Antibody replacements at a helix and loop surface of YitI

The antibody Fv covered a charged patch on YitI, an uncharacterized N-acetyltransferase from Bacillus subtilis, formed mainly by two helical stretches and the loop between them. All structures and binding outcomes here were estimated by computation, and none was measured.

Target: MLEVKTISVEDTYEIRHRILRPHQSIEQCKYKEDHAEGSFHLGVFYDGTLISIASFSPQSQPLLTEASAYRLRGMATLEGYRDQKAGSTLIKHAEHKLAESGVQAVWCNARHHVKGYYAKLGWKELGEPFDIPGIGNHIVMYKTLRTSR

Starting antibody: VH: EVQLQESGPSLVKPSQTLSLTCSVTGDSVTRNYWSWIRKFPGNKLEYMGYIVYDGGTIYHPSLKSRISITRDTSKNQYYLQLNSVTTEDTATYYCASMYLYVWGAGTTVTVSS VL: DIVLTQSPATLSVTPGDSVSLSCRASQSVDSFLHWYQQKSHESPRLLIKYASKLYSGIPSRFSGSGSGTDFTLSINSVETEDFGMYFCQQSYSNTYTFGGGTKLEIK

In silico complex, binder last:
């Protein structure tokens, strides 16, 4: 049913646009670090249809002490598929992939009202809540990764 | 399978409002984003605008003062209204998914006295 | 507005010929350039997304290339079913625009 695959960044643009920035142009759905060395993009496919995406880039977080960290951005799932656990499946796959690569932590700027979703996946809050003007209240969520080797 | 079908008048008089309906089957009108496109005589295509999940709209700037795209979730339909039409609005009108993967069959509208 | 200029306006070819259709943008559209075919009395059909990605179900004789301002749709060994209009379309800006089209016709 669900299959997680590495995808190109170009494969993320329609879902980023449709779900995260529907009132902006699709070219504004690029992130600065999309092509940075070590960045990767994941997609979840339901019966061959791409339904969920996220992007991961090497990026430190000032409050994390781990030397090697990745930032999660652009987590989005198509409406009508959110009951398939696509997002949690994607994140668990990414955690395994990052841990195998020796990455020590993964983090994101989560909207405050969805922090419980990440908490159920074993992610923890970091620092104080903060406002992003025009977007709302956020909290850093992170997870320490164990290297399999 | 998603299917789109346009319906509405084939003839509209100048200065009237052109009103078209797109009927959607195989998807919910609230689950996807939907657009209107027209093709003028001479094969010029124009993307008119689209409607998103929350009912918000984005319109071509040249049409912004005259165009309205709306939807009715209970009928699984979305609509085009184009006010104050002229003969220059004579075209074949298409409904389509926002990224143009799926198109309706098209309906030809003539604006004539 | 981003203007897309297609050339030539008309191509007259014999089935079996290989052809290239040009689309030139007035400014960079990166890879946000798409190709459609429209046969007489039909709606447009998507061929190529994002400059070079062949859409599912489209024959492999179709291919796309280019980035920035200059784009090409290629048809290797034209078949009789390929005659019709071809349009490029950019999605770089919120004001999507189409090229004027190239008519592919039998010689």
């Amino acid at each position: 049913m669900l299959e997680v695959k590495t995808i190109s960044v170009e494969d993320t643009y329609e879902i980023r646009h449709r779900i995260l920035r529907p009132h902006q142009s699709i070219e504004q759905c690029k992130y600065k670090e999309d092509h940075a060395e070590g960045s990767f993009h994941l997609g979840v496919f339901y019966d061959g249809t791409l339904i969920s995406i996220a992007s991961f880039s090497p990026q430190s977080q000032p409050l994390l002490t781990e030397a090697s960290a990745y930032r999660l951005r652009g987590m989005a799932t198509l409406e009508g598929y959110r009951d398939q656990k696509a997002g949690s499946t994607l994140i668990k796959h990414a955690e395994h992939k990052l841990a195998e690569s020796g990455v020590q932590a993964v983090w994101c700027n989560a909207r405050h009202h969805v922090k419980g979703y990440y908490a159920k996946l074993g992610w923890k809050e970091l620092g104080e809540p903060f406002d992003i003007p025009g977007i709302g209240n956020h909290i850093v969520m992170y997870k320490t990764l164990r290297t399999s080797r | 399978e998603v299917q789109l079908q346009e319906s509405g008048p084939s003839l509209v008089k100048p200065s009237q409002t052109l009103s078209l309906t797109c009927s959607v089957t195989g998807d919910s009108v609230t689950r996807n984003y939907w657009s209107w496109i027209r093709k003028f005589p001479g094969n010029k295509l124009e993307y008119m605008g689209y409607i998103v999940y929350d009912g918000g709209t984005i319109y071509h700037p040249s049409l912004k003062s005259r165009i309205s795209i709306t939807r009715d979730t209970s009928k699984n339909q979305y609509y085009l209204q184009l006010n104050s039409v002229t003969t220059e609005d004579t075209a074949t009108y298409y409904c389509a998914s926002m990224y143009l993967y799926v198109w309706g069959a098209g309906t030809t509208v003539t604006v004539s006295s | 507005d981003i203007v897309l200029t297609q050339s030539p306006a008309t191509l007259s070819v014999t089935p079996g010929d290989s052809v290239s259709l040009s689309c030139r943008a007035s400014q960079s559209v990166d890879s946000f350039l798409h190709w459609y075919q429209q046969k007489s009395h039909e709606s447009p059909r998507l061929l190529i997304k994002y400059a070079s990605k062949l859409y599912s179900g489209i024959p492999s004789r179709f291919s796309g290339s280019g980035s920035g301002t200059d784009f090409t749709l290629s048809i290797n060994s034209v078949e009789t079913e390929d005659f019709g209009m071809y349009f490029c379309q950019q999605s770089y800006s919120n004001t999507y625009t189409f090229g004027g089209g190239t008519k592919l016709e039998i010689k």

Residues were numbered sequentially along each chain, not by an antibody scheme. In the starting model, heavy-chain Y99 and Y101 and light-chain K49 and Y50 gathered around target E14 on the first helix. The heavy chain also reached target H17, R18, P22 and H23, while the light chain covered target S25, I26, E27 and K30. This design was the first running best.

1. The predicted outcome of heavy-chain M98F with light-chain K49I and Y92R was a large loss of binding. Light-chain K49 had formed a salt bridge with target E14, light-chain Y92 had rested against target E27, and heavy-chain M98 had grazed target H17. The variant could not be placed reliably, so the cause remained unclear.

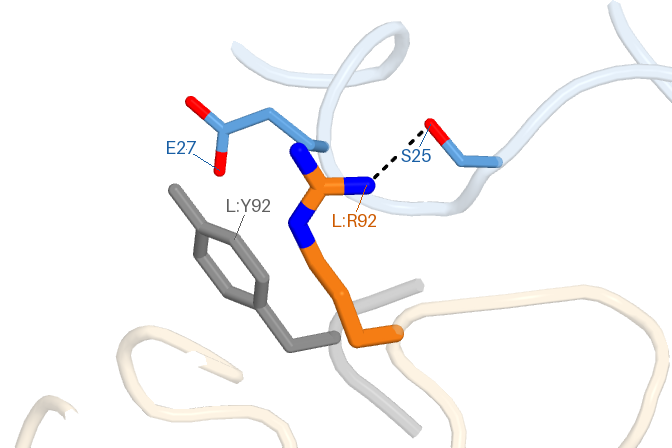
Light-chain Y92R near target S25 and E27, with the old side chain gray, the new one orange and target residues blue. Throughout, dashed lines are the polar contacts of just the one model drawn; only those that persist from model to model count as bonds in the text.

2. Computed for heavy-chain Y50S, Y99Q and Y101G: much weaker binding. Heavy-chain Y50 had hydrogen-bonded to the target P22 backbone, while the other two tyrosines had supplied packing and hydrogen bonds around target E14 and H17. No dependable complex emerged, plausibly because the smaller residues could not fill the space the rings left.

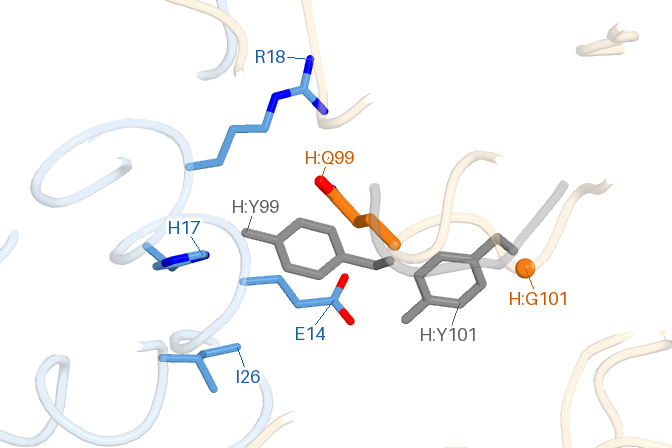
Heavy-chain Y99Q and Y101G, overlaid on the earlier pose, with target E14, H17, R18 and I26.

3. Within the binder, heavy-chain Y99K with light-chain F32W and Y96H sharply decreased predicted affinity. Light-chain F32 had nestled among target Y13, I26, E27 and K30, and light-chain Y96 had only brushed target H17. Crowding by tryptophan or loss of the heavy-chain Y99 ring may have mattered, but the new arrangement was too uncertain to tell.

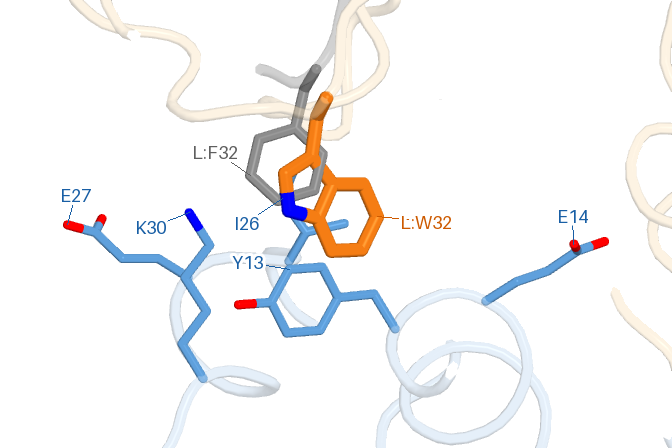
Light-chain F32W among target Y13, E14, I26, E27 and K30.

4. Our calculations indicated that heavy-chain G56Y with light-chain Y92R and N94Q favored complex formation. The new tyrosine lay against target H23, which glycine had scarcely reached, and the arginine kept contact with target E27. The longer glutamine shifted a hydrogen bond from the backbone of target S25 to that of H23 and touched target Q24 and S25. Fuller coverage of the loop probably helped, even though light-chain K49 lost its salt bridge. This variant became the running best.

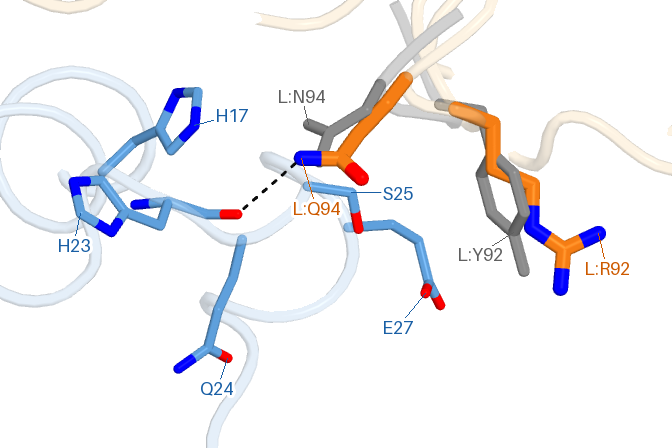
Light-chain N94Q and Y92R with target H17, H23, Q24, S25 and E27.

5. The modelled outcome of heavy-chain Y56R with light-chain Y50R and Q94L was a steep loss of binding, with no credible pose. The replacements removed rings from target H23 and E14, and leucine lacked the amide that suited the loop backbone. Offering acidic target E14 an arginine evidently did not compensate.

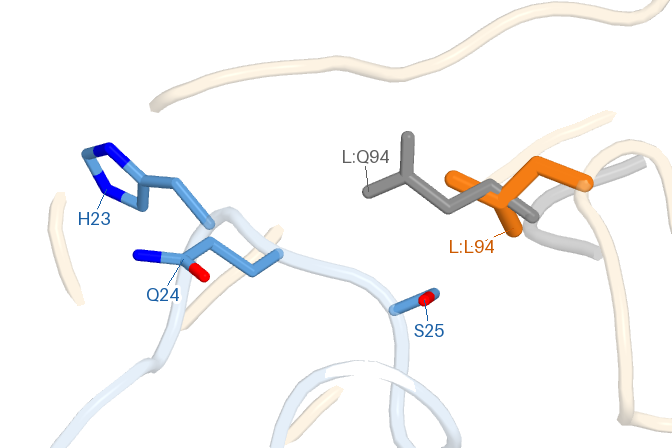
Light-chain Q94L, overlaid on the earlier pose, with target H23, Q24 and S25.

6. Computed for heavy-chain Y33K and light-chain F32L: essentially unaltered binding. Lysine preserved the tyrosine's hydrogen bonds to the backbone of target H17 and P22 and also bonded to the H17 side chain. Leucine lost target E27 but still met target Y13, I26 and K30. Neither site appeared to require a ring, and the running best stayed unchanged.

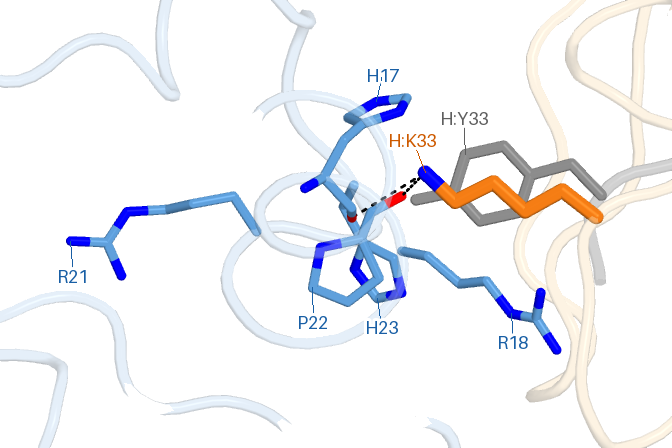
Heavy-chain Y33K with target H17, R18, R21, P22 and H23.

7. Within the binder, heavy-chain R31T and Y99N with light-chain Q94G greatly lowered expected affinity and left the pose unresolved. Heavy-chain R31 had bonded to target R18 through its own backbone, which threonine could in principle also do. Lost side-chain packing, by heavy-chain Y99 on the helix or light-chain Q94 on the loop, seemed the likelier cause.

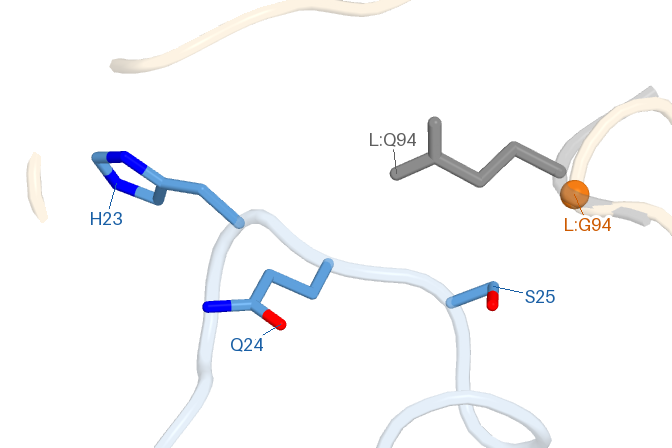
Light-chain Q94G, overlaid on the earlier pose, with target H23, Q24 and S25.

8. Our calculations indicated that heavy-chain N32D and Y99R with light-chain D30Y strongly disfavored complex formation. Heavy-chain N32 had been marginal, but heavy-chain Y99 had spanned target E14, H17 and R18, and light-chain D30 had paired with the positive charge of target K30. Either loss could have contributed, and no reliable structure distinguished them.

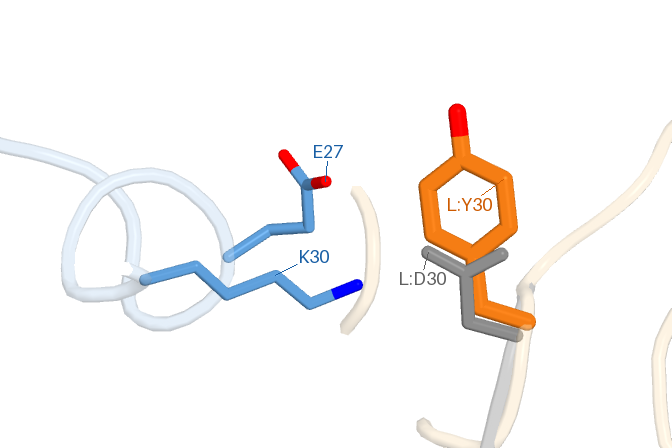
Light-chain D30Y, overlaid on the earlier pose, with target E27 and K30.

9. The predicted outcome of heavy-chain V52S and light-chain D30P was a large drop in binding, without a trustworthy pose. The valine had only skimmed target P22 and H23. Proline removed a negative charge near target E27, but also gave up the salt bridge to target K30 and may have distorted CDR-L1.

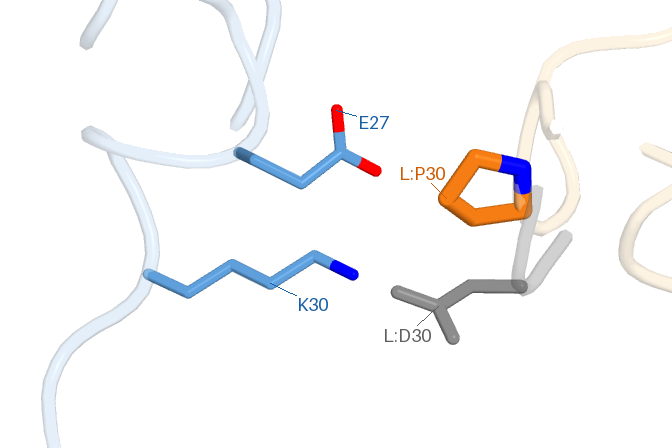
Light-chain D30P beside target E27 and K30.

10. Computed for heavy-chain Y33F, Y99P and Y101Q: far weaker binding. Phenylalanine lacked the hydroxyl suited to the backbone of target H17 and P22, and the other replacements stripped aromatic cover from target E14. These explanations rested on the old contacts, since the new ones could not be established.

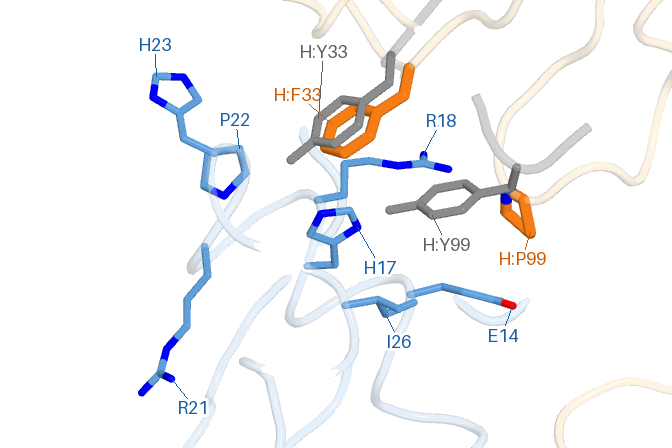
Heavy-chain Y33F and Y99P with target residues including E14, H17, R18 and P22.

11. Within the binder, heavy-chain N32L, Y99L and Y101W severely reduced computed affinity, and no convincing complex formed. Leucine could not reproduce the hydrogen bond from heavy-chain Y99 to target H17, and tryptophan brought extra bulk beside target E14. Hydrophobic character alone seemed insufficient for this polar helix.

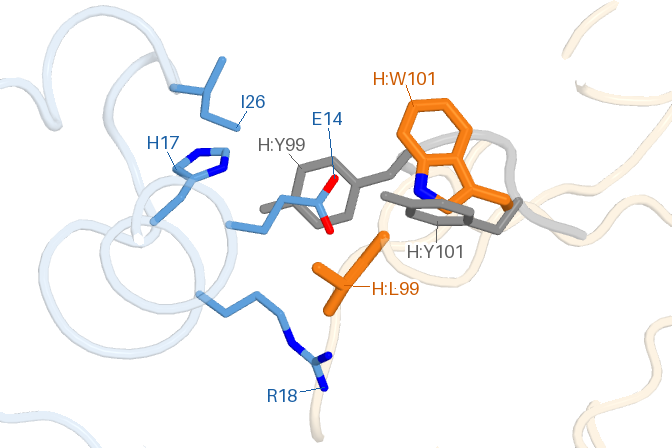
Heavy-chain Y99L and Y101W, overlaid on the earlier pose, with target E14, H17, R18 and I26.

12. Our calculations indicated that heavy-chain Y33H and M98R with light-chain K53R favored the complex. Where methionine had simply leaned on target H17, heavy-chain R98 hydrogen-bonded to it and to the target P22 backbone. It apparently took over part of the role of heavy-chain Y33, whose histidine successor settled against target R18. Light-chain R53 maintained the salt bridge to target D11. The replacements were carried forward together in the new running best.

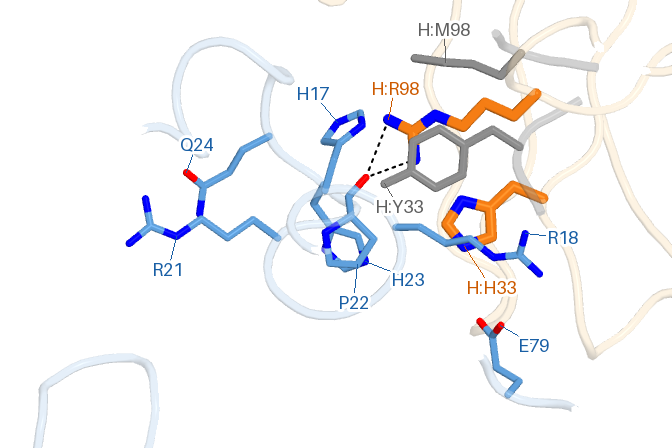
Heavy-chain Y33H and M98R with target residues including H17, R18, P22 and H23.

13. The computed outcome of light-chain F32S and Y50W was a major loss of binding. Serine traded packing against target Y13, I26 and K30 for a hydrogen bond to K30. Tryptophan spread over target E10, Y13, E14 and I26 but dropped the hydrogen bond to E14, and heavy-chain Y99 lost contact with target R18. Broader packing at one site apparently could not repay these losses.

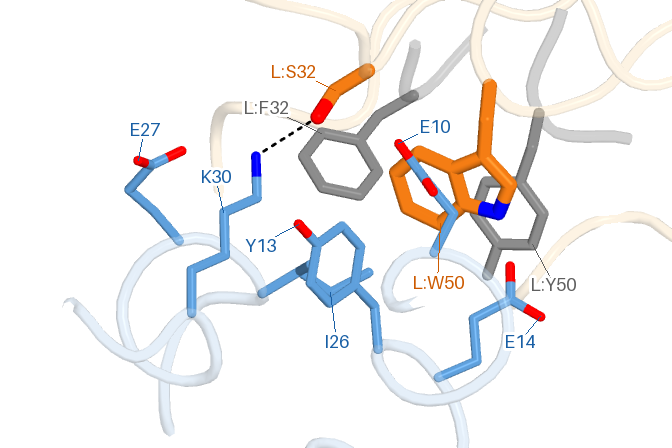
Light-chain Y50W and F32S with target E10, Y13, E14, I26, E27 and K30.

14. Computed for heavy-chain R98Y and Y101N with light-chain D30Y: much weaker binding, and no well-defined pose. The original residues had made polar contacts with target H17, P22, E14 and K30, so the variant probably loosened both helices' attachments at once.

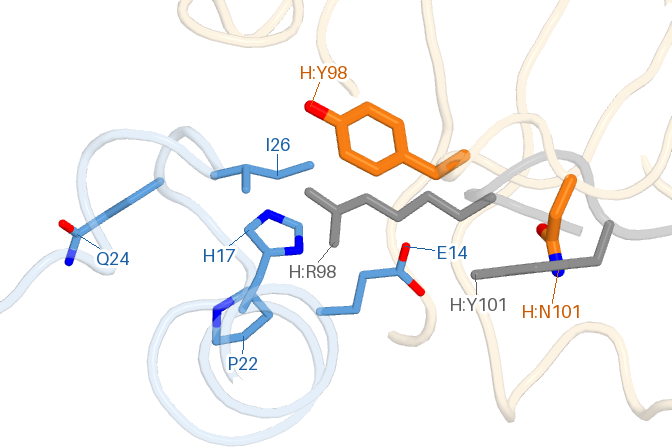
Heavy-chain R98Y and Y101N with target E14, H17, P22, Q24 and I26.

15. Within the binder, heavy-chain Y50V and light-chain S91L increased predicted affinity, giving a new running best. Valine made no lasting target contact where tyrosine had brushed target P22, and leucine, like serine, hardly reached target I26. Elsewhere, heavy-chain R98 gained packing against target H17, while the intermittent salt bridge from light-chain K49 to target E14 disappeared. The contacts did not clearly explain the gain.

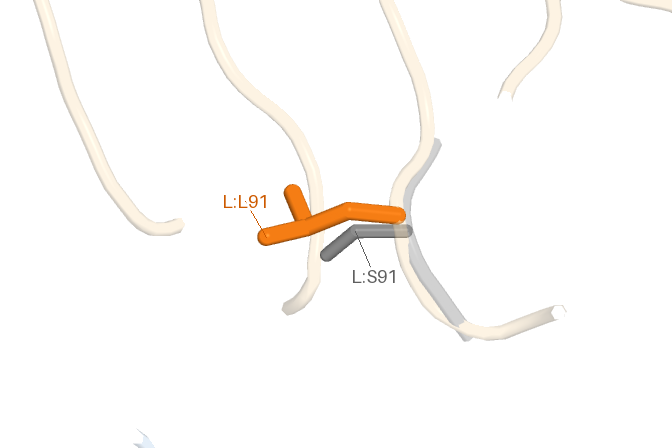
Light-chain S91L, with no target residue near enough to be drawn.

16. Our calculations indicated that heavy-chain Y101W with light-chain D30Y and Y50W strongly disfavored binding. The heavy-chain tryptophan kept both packing and hydrogen bonding to target E14, whereas the light-chain tryptophan kept only its packing. Light-chain Y30 touched target K30 but could not form a salt bridge. The lost light-chain polar contacts were the most visible explanation.

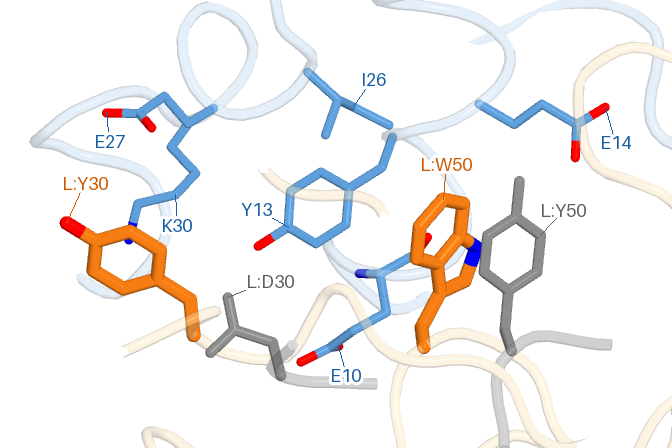
Light-chain Y50W and D30Y with target E10, Y13, E14, I26, E27 and K30.

17. The predicted outcome of heavy-chain V52S and light-chain Y50H was a large loss of binding. Serine scarcely met target P22 and H23, against which valine had packed. Histidine only grazed target E14, without the tyrosine's hydrogen bond or its contact with target I26. Both side chains may have been too small for their sites.

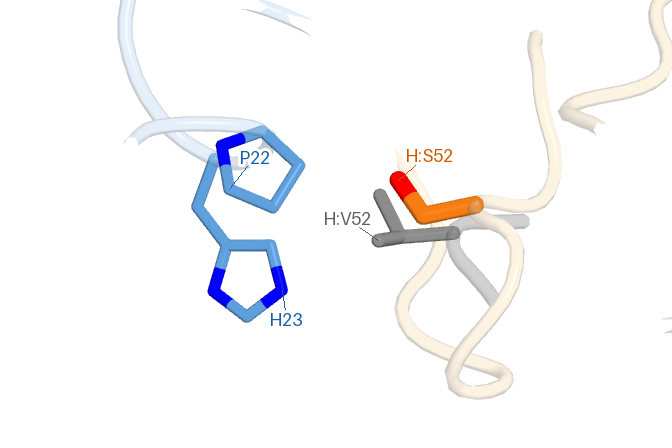
Heavy-chain V52S beside target P22 and H23.

The best design overall was variant 15, predicted to bind far better than the start, with a confidently modelled interface. It carried heavy-chain Y33H, Y50V, G56Y and M98R and light-chain K53R, S91L, Y92R and N94Q.

Final antibody: VH: EVQLQESGPSLVKPSQTLSLTCSVTGDSVTRNHWSWIRKFPGNKLEYMGVIVYDGYTIYHPSLKSRISITRDTSKNQYYLQLNSVTTEDTATYYCASRYLYVWGAGTTVTVSS VL: DIVLTQSPATLSVTPGDSVSLSCRASQSVDSFLHWYQQKSHESPRLLIKYASRLYSGIPSRFSGSGSGTDFTLSINSVETEDFGMYFCQQLRSQTYTFGGGTKLEIK

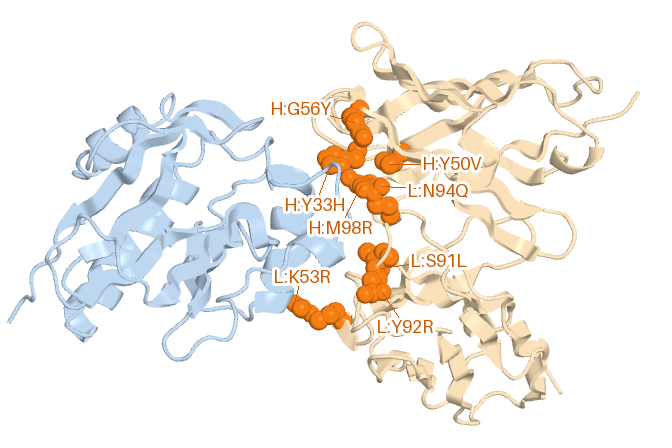
The whole final complex, with the target pale blue, the binder pale orange and side chains that differ from the start as orange spheres.

Because replacements always came in groups, preferences at single positions remained inferences. On the first helix, the predictions favored side chains that both packed and hydrogen-bonded: tyrosines at heavy-chain 99 and 101 and light-chain 50 around target E14, and arginine at heavy-chain 98 linking target H17 to the P22 backbone. Histidine at heavy-chain 33 fitted alongside, against target R18.

Over target P22 and H23, they favored nonpolar or aromatic cover from heavy-chain V52, Y56 and I58, with light-chain Q94 bonding to the loop backbone. Near target Y13 and I26, light-chain 32 suited a moderately sized hydrophobic residue such as phenylalanine or leucine. Complementary charges completed the interface, with light-chain D30, R53 and R92 facing target K30, D11 and E27, respectively.

The predictions argued against replacing the tyrosines around target E14, even with other rings, and against removing the charge at light-chain 30. Variants with an aromatic residue at heavy-chain 98, or serine at heavy-chain 52 or light-chain 32, also fared poorly. Overall, they favored preserving the polar contacts to target E14 and K30 while extending the antibody's reach over the loop between them.